Interviewer: The target is a Uri superfamily endonuclease from Thermoproteus: MSRPSYVVVFECPDASVDTGAKRFVLRRGLYAYVGSCGASCVKRITRHLRRPLKRHWHVDFLPCAPLLAVVFRLDEKELAQRLSARLEYVPRFGSSDDPRALSHLFRVQSLRELLDVISTPSVHYSR

The starting minibinder is: LSARRRRNRIVVIRIELPEDVTHEEYRRAMGRALAEALEAYERGTRVVFIFAFPFPPPRRRRQ

Backbone model:
């Protein structure tokens, strides 16, 4: 059973993010974070958009302003693969629980670039 | 002035598109939704979009 996935768009400053075990460097700009939902996508995503919470995931450490979120009926890995094919990514961000994942945090030049990537026809469909 | 409003309200927009949506129609609808989300953000609101599927739709039965 494939759980829904989502993208949260953040506006980030130049920053260094230290999660204790890892350190990530952010350049000023827009970032897209990919995650998956459990029982409630609205509840999970609302957590990302609220004021500081207890920090459990890498995304919780971002010093960034959340702008919007989009929910897809698509596997999280497929969404992340689609984004990683076209977008610069922050290596190993959000993948500590799955070492096969390249990243769940991507830098975008604009929302238009993000729109282009998520709207691009999949070559994977079977005709 | 910081969070004077009741904290960044979340608004959910559900976009329903037919399975036979064209690429242009999909991109237009999504582009409009992103623009609406940005407008709401500037007014202190957050938006969550709910799509049935990405473009093109998966071939599985709806579930």
């Amino acid at each position: 059973m494939s759980r829904p996935s989502y993208v949260v768009v953040f506006e980030c400053p130049d920053a260094s993010v230290d999660t204790g075990a890892k350190r990530f460097v952010l350049r000023r700009g827009l970032y897209a974070y990919v995650g998956s939902c459990g029982a409630s996508c609205v509840k999970r995503i609302t957590r990302h958009l609220r004021r500081p919470l207890k920090r459990h995931w890498h995304v919780d450490f971002l010093p960034c302003a959340p702008l919007l979120a989009v929910v897809f009926r698509l596997d999280e890995k497929e969404l992340a693969q689609r984004l990683s094919a076209r977008l610069e990514y922050v290596p190993r961000f959000g993948s500590s629980d799955d070492p096969r994942a390249l990243s769940h945090l991507f830098r975008v030049q604009s929302l238009r670039e993000l729109l282009d990537v998520i709207s691009t026809p999949s070559v994977h469909y079977s005709r | 002035l910081s969070a004077r409003r009741r904290r960044n309200r979340i608004v959910v927009i559900r976009i329903e598109l037919p399975e036979d949506v064209t690429h242009e129609e999909y991109r237009r609808a999504m582009g409009r939704a992103l623009a609406e989300a940005l407008e709401a953000y500037e007014r202190g609101t957050r938006v969550v979009f709910i799509f049935a599927f990405p473009f093109p739709p998966p071939r599985r039965r709806r579930q």

Designer: Every structure and binding outcome here is predicted by computation, not measured.

Interviewer: Verdict on Arg27 to Phe, in the binder's helix?

Designer: Detrimental, with a large predicted loss. Arg27 lies against the target's Leu115 and forms a salt bridge with its Asp116. Phenylalanine has no charge to pair with that acid, which may be the trouble, but the mutant cannot be placed reliably on the target.

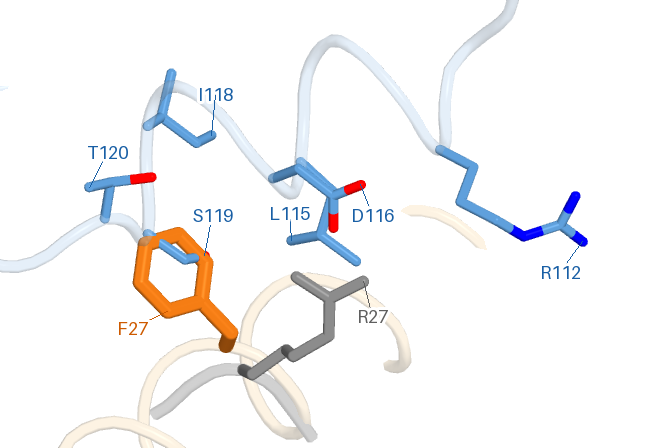
Arg27 to Phe overlaid on the earlier pose, with the old side chain gray, the new one orange, and target residues including Leu115 and Asp116 blue. Dashes in these pictures mark polar contacts in a single prediction; the text follows the consensus of the predictions, so the two can differ.

Interviewer: I'm thinking about Met30 to Leu in the helix, with Ala52 to Asn in a loop. Worth it?

Designer: Probably, yes. A gain in binding is predicted, so this becomes the best design so far. Leu30 keeps methionine's contacts with the target's Val70, Leu115 and Ile118 but gives up Phe72, while binder Pro56 leaves target Pro121. Residue 52 only grazes target Arg73 either way. The less flexible leucine may suit this greasy patch, though neither mutation can be credited alone.

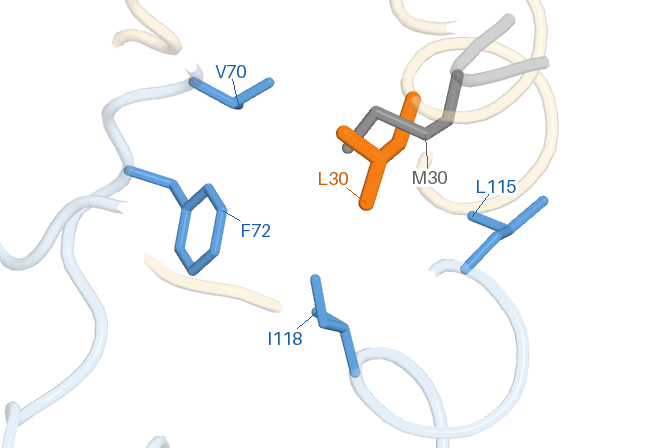
Met30 to Leu, with target Val70, Phe72, Leu115 and Ile118.

Interviewer: Give me a call on Phe53 to Gln, in that loop: keep, cut, or indifferent?

Designer: Keep; predicted binding improves, and Gln53 carries forward. Both side chains merely brush the target's Arg73, and binder Val12 loses contact with target Val42, so the contacts don't explain the gain.

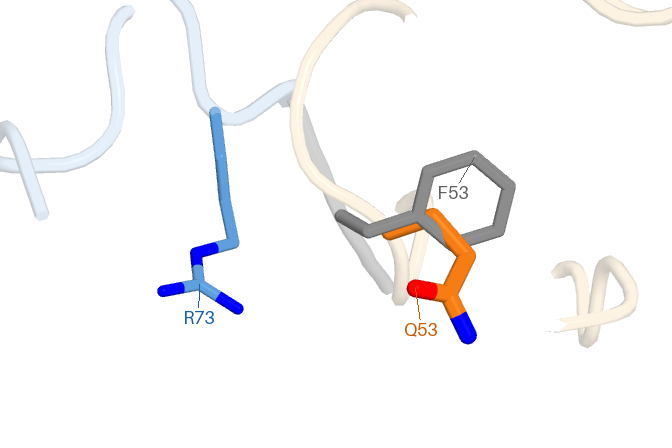
Phe53 to Gln, beside target Arg73.

Interviewer: Verdict on Leu30 to Asp with Leu34 to Asp?

Designer: Strongly detrimental, by prediction. Both helix leucines rest on the target's Leu115, and Leu30 also meets its Val70. The mutant has no dependable bound arrangement, plausibly because burying negative charges against nonpolar side chains strips away their water without compensation.

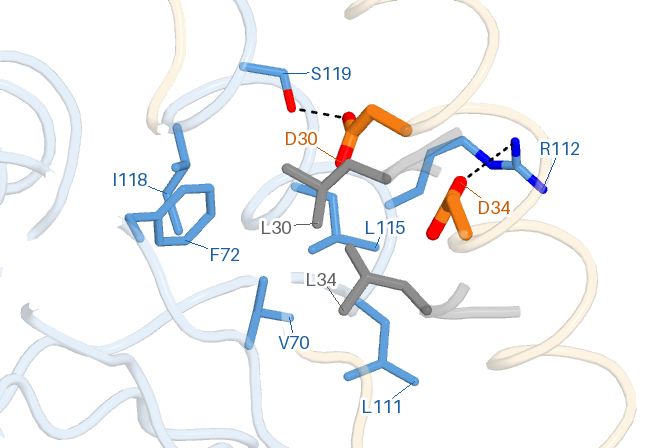
Leu30 to Asp and Leu34 to Asp, with target Val70, Leu111 and Leu115.

Interviewer: Is Tyr26 to Ile with Leu30 to Glu worth it?

Designer: Probably not; binding is predicted to fall sharply. Tyr26, in the helix, only skims the target's Phe72 and Arg73, whereas Leu30 sits against its Val70 and Leu115. The mutant's position is too uncertain to assign contacts. An acid at 30 is again a likely culprit, but Ile26 could contribute.

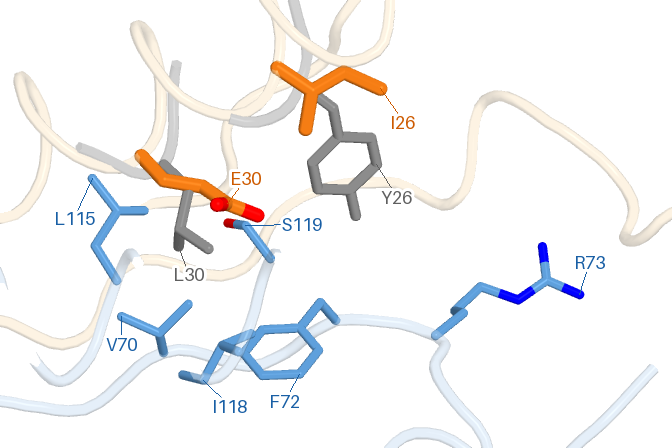
Tyr26 to Ile and Leu30 to Glu overlaid on the earlier pose, with target Val70, Phe72, Arg73 and Leu115.

Interviewer: Phe49 to Leu with Phe55 to Gln: keep, cut, or indifferent?

Designer: Cut; modelled binding worsens. In the binder's second strand, residue 49 retains its backbone hydrogen bonds to the target's Ala69 and Val71, and leucine adds contact with Val70. In the loop, Phe55 has a backbone hydrogen bond to target Arg73 and leans on Ile118 and Ser119, whereas Gln55 holds nothing steadily. Binder Leu30 also trades target Val70 for Ile118, and binder His23 gains target Pro121. Losing the loop's anchor may be the cost, but the mutations aren't separated.

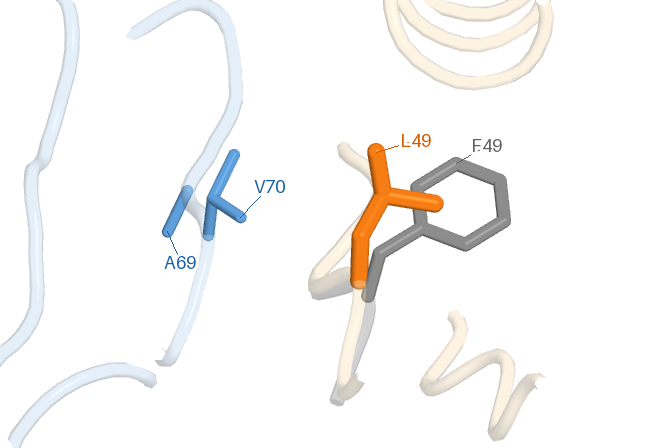
Phe49 to Leu, with target Ala69 and Val70.

Interviewer: Your verdict on Leu30 to Tyr?

Designer: Detrimental, and the predicted drop is large. Tyrosine keeps the target's Val70 and Leu115 and adds Phe72 and Ile118, while binder Leu34 gains target Leu111. Those extra contacts don't account for a loss. Perhaps the ring crowds the patch or buries its hydroxyl without a partner.

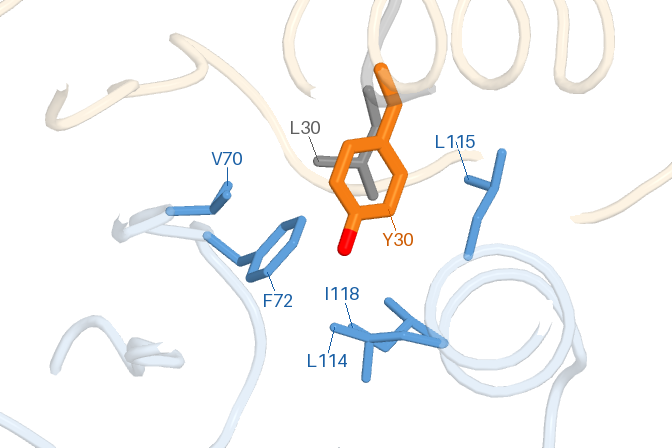
Leu30 to Tyr, with target Val70, Phe72, Leu115 and Ile118.

Interviewer: I'm considering Val48 to Ile with Arg62 to Lys. Worth it?

Designer: Probably, yes. Stronger binding is expected, and both join the best design so far. Val48, in the second strand, touches the target's Ile45 and Ala69; isoleucine, one carbon larger, also reaches Leu49. Residue 62, in the tail, has no lasting target contact in either form. Fuller hydrophobic packing is a reasonable explanation, although the pair doesn't isolate it.

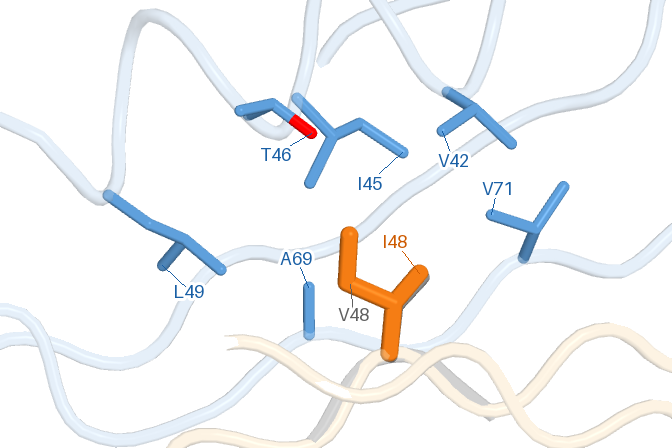
Val48 to Ile, with target Ile45, Leu49 and Ala69.

Interviewer: Give me a call on Arg27 to Ile with Arg43 to Gln, both in the helix.

Designer: Cut; predicted binding weakens. Ile27 still meets the target's Leu115 and Ser119 but cannot form the Asp116 salt bridge. Binder His23 loses its hydrogen bond to target Ser119, and binder Phe55 slips off that serine too. Residue 43 never engages the target steadily, so suspicion falls on position 27, without proof.

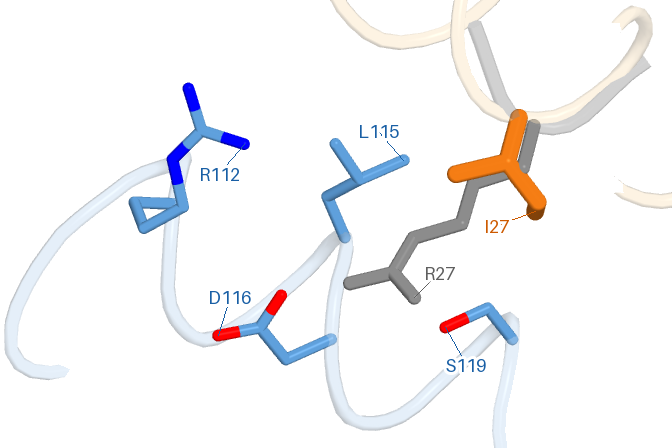
Arg27 to Ile, with target Leu115, Asp116 and Ser119.

Interviewer: Verdict on Asn8 to Gln?

Designer: Neutral in the prediction, so Asn8 stays. This loop residue hardly reaches the target's Arg50, and the longer glutamine finds no stable contact. There seems little to lose here.

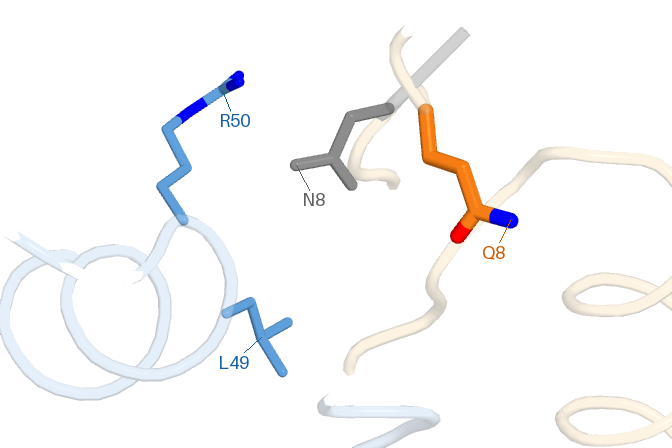
Asn8 to Gln, with target Leu49 and Arg50.

Interviewer: Is Ala37 to Gly worth making?

Designer: Not for binding; no real change is expected, and Ala37 remains. Its methyl group projects from the helix onto the target's Leu68, while glycine only brushes Leu67 and Leu68. That small contact apparently contributes little.

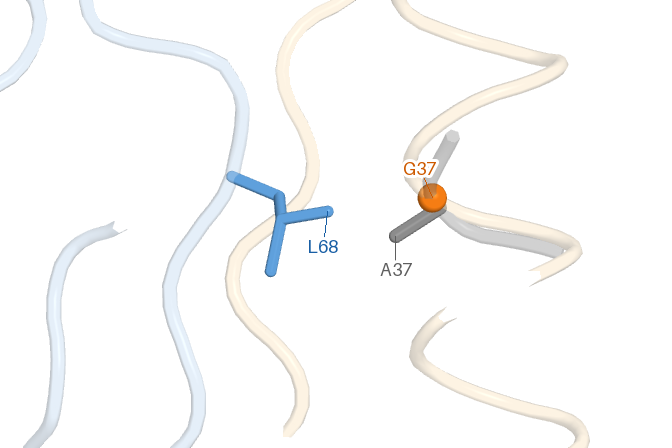
Ala37 to Gly, beside target Leu68.

Interviewer: Arg27 to Tyr: keep, cut, or indifferent?

Designer: Cut; computed binding worsens. Tyrosine preserves the packing against the target's Leu115 and Ser119 and hydrogen bonds to its Arg112 and Asp116. However, the salt bridge goes, as does binder Pro58's contact with target Pro121. Hydrogen bonds from a neutral side chain seem not to replace the charge pair.

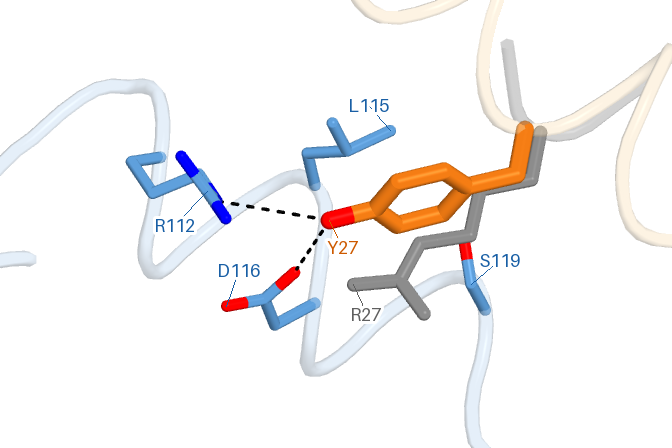
Arg27 to Tyr, with target Arg112, Leu115, Asp116 and Ser119.

Interviewer: Verdict on His23 to Tyr with Leu34 to Met, both in the helix?

Designer: Detrimental, the prediction says. Like histidine, Tyr23 touches the target's Ser119 and hydrogen bonds to its backbone. Met34 exchanges leucine's contact with target Leu115 for Val70 and Leu114. Meanwhile, binder Leu30 loses target Val70, and binder Pro58 loses target Pro121. Methionine may disturb its neighbour's packing, but either mutation could be responsible.

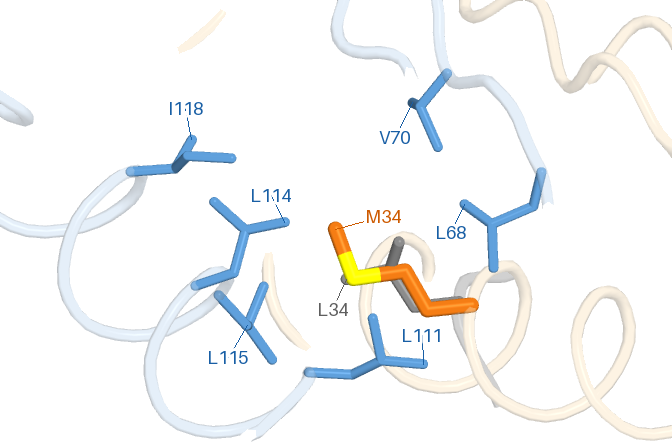
Leu34 to Met, with target Val70, Leu114 and Leu115.

Interviewer: How about Arg4 to Ala with Gln53 to Arg, both in loops? Worth it?

Designer: Probably not; binding is predicted to fall. Neither residue at 4 contacts the target consistently, and Arg53, like glutamine, only grazes target Arg73. Binder Pro58 comes off target Pro121. Repulsion between the arginines is conceivable, but the contacts offer no clear cause.

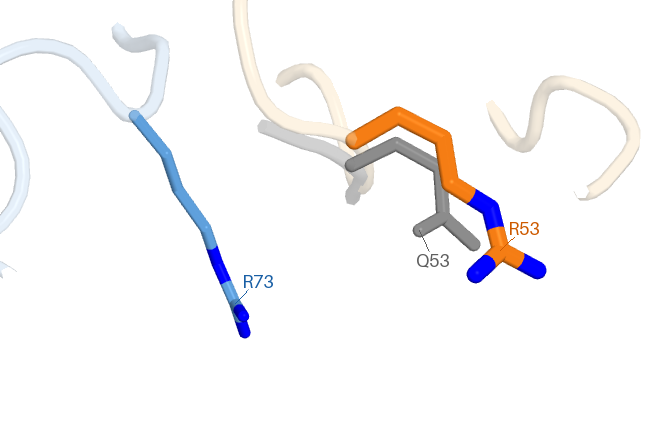
Gln53 to Arg, beside target Arg73.

Interviewer: Your call on Ile48 to Trp?

Designer: Cut; predicted binding is far weaker. Isoleucine fits against the target's Ile45, Leu49 and Ala69, whereas the tryptophan mutant yields no trustworthy complex. The double ring is probably too bulky for this spot beside the paired strands.

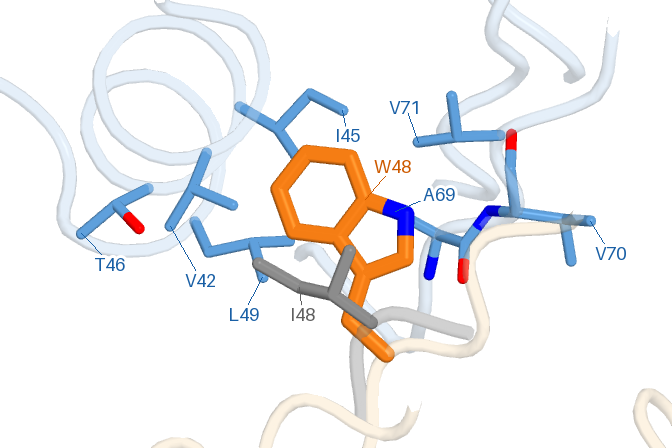
Ile48 to Trp overlaid on the earlier pose, with target Ile45, Leu49 and Ala69.

Interviewer: Verdict on Arg27 to Leu?

Designer: Detrimental to modelled binding. Leucine retains the target's Ser119 but loses Leu115 and the Asp116 salt bridge. Binder His23 also lets go of target Ser119, and binder Leu34 of target Leu115, suggesting that arginine helps seat this stretch of helix.

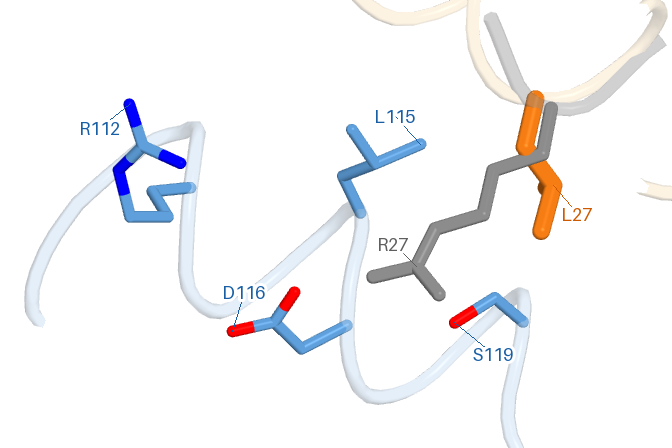
Arg27 to Leu, with target Leu115, Asp116 and Ser119.

Interviewer: Would Arg27 to Gln with Leu34 to Trp be worth it?

Designer: Probably not; a steep fall in binding is predicted. Gln27 keeps only the target's Ser119, while Trp34 leaves target Leu115 for Leu68, Val70, Leu111 and Leu114. Other contacts shuffle, including binder Leu30 moving from target Val70 to Phe72, which binder Phe51 loses. The missing salt bridge and the added bulk may both matter.

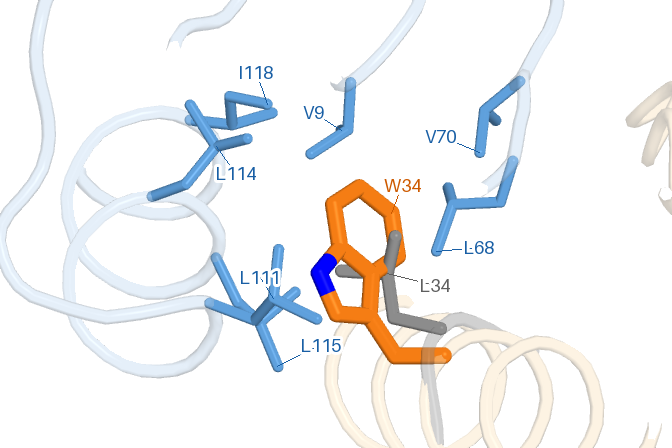
Leu34 to Trp, with target Leu68, Val70, Leu111 and Leu114.

Interviewer: Which design ranks highest overall?

Designer: The one combining Met30 to Leu, Val48 to Ile, Ala52 to Asn, Phe53 to Gln and Arg62 to Lys. It is predicted to bind far better than the start, with a confidently modelled interface: LSARRRRNRIVVIRIELPEDVTHEEYRRALGRALAEALEAYERGTRVIFIFNQPFPPPRRRKQ

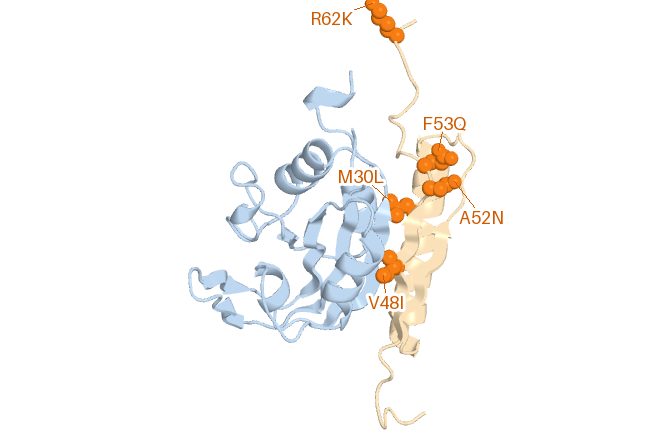
The whole final complex, with the target pale blue, the binder pale orange, and side chains that differ from the start as orange spheres.

Interviewer: What does this target want from a binder?

Designer: The predictions favor a paired strand beside a helix with a hydrophobic face. Binder residues 47, 49 and 51 hydrogen bond through their backbones to the target strand at Ala69 and Val71. Position 48 suits a branched aliphatic side chain such as isoleucine, facing target Ile45 and Leu49. In the following loop, glutamine is favored over phenylalanine at 53, and Phe55 appears worth retaining against target Ile118 and Ser119.

On the helix, the predictions favor leucines at 30 and 34 against target Leu115, and arginine at 27 to pair with target Asp116. Every mutant lacking that arginine is predicted to bind less well, whereas small changes at binder positions 8 and 37 are tolerated. The predictions argue against acids on the hydrophobic face and large aromatics at 30, 48 and possibly 34, even when the bigger side chain touches more of the target.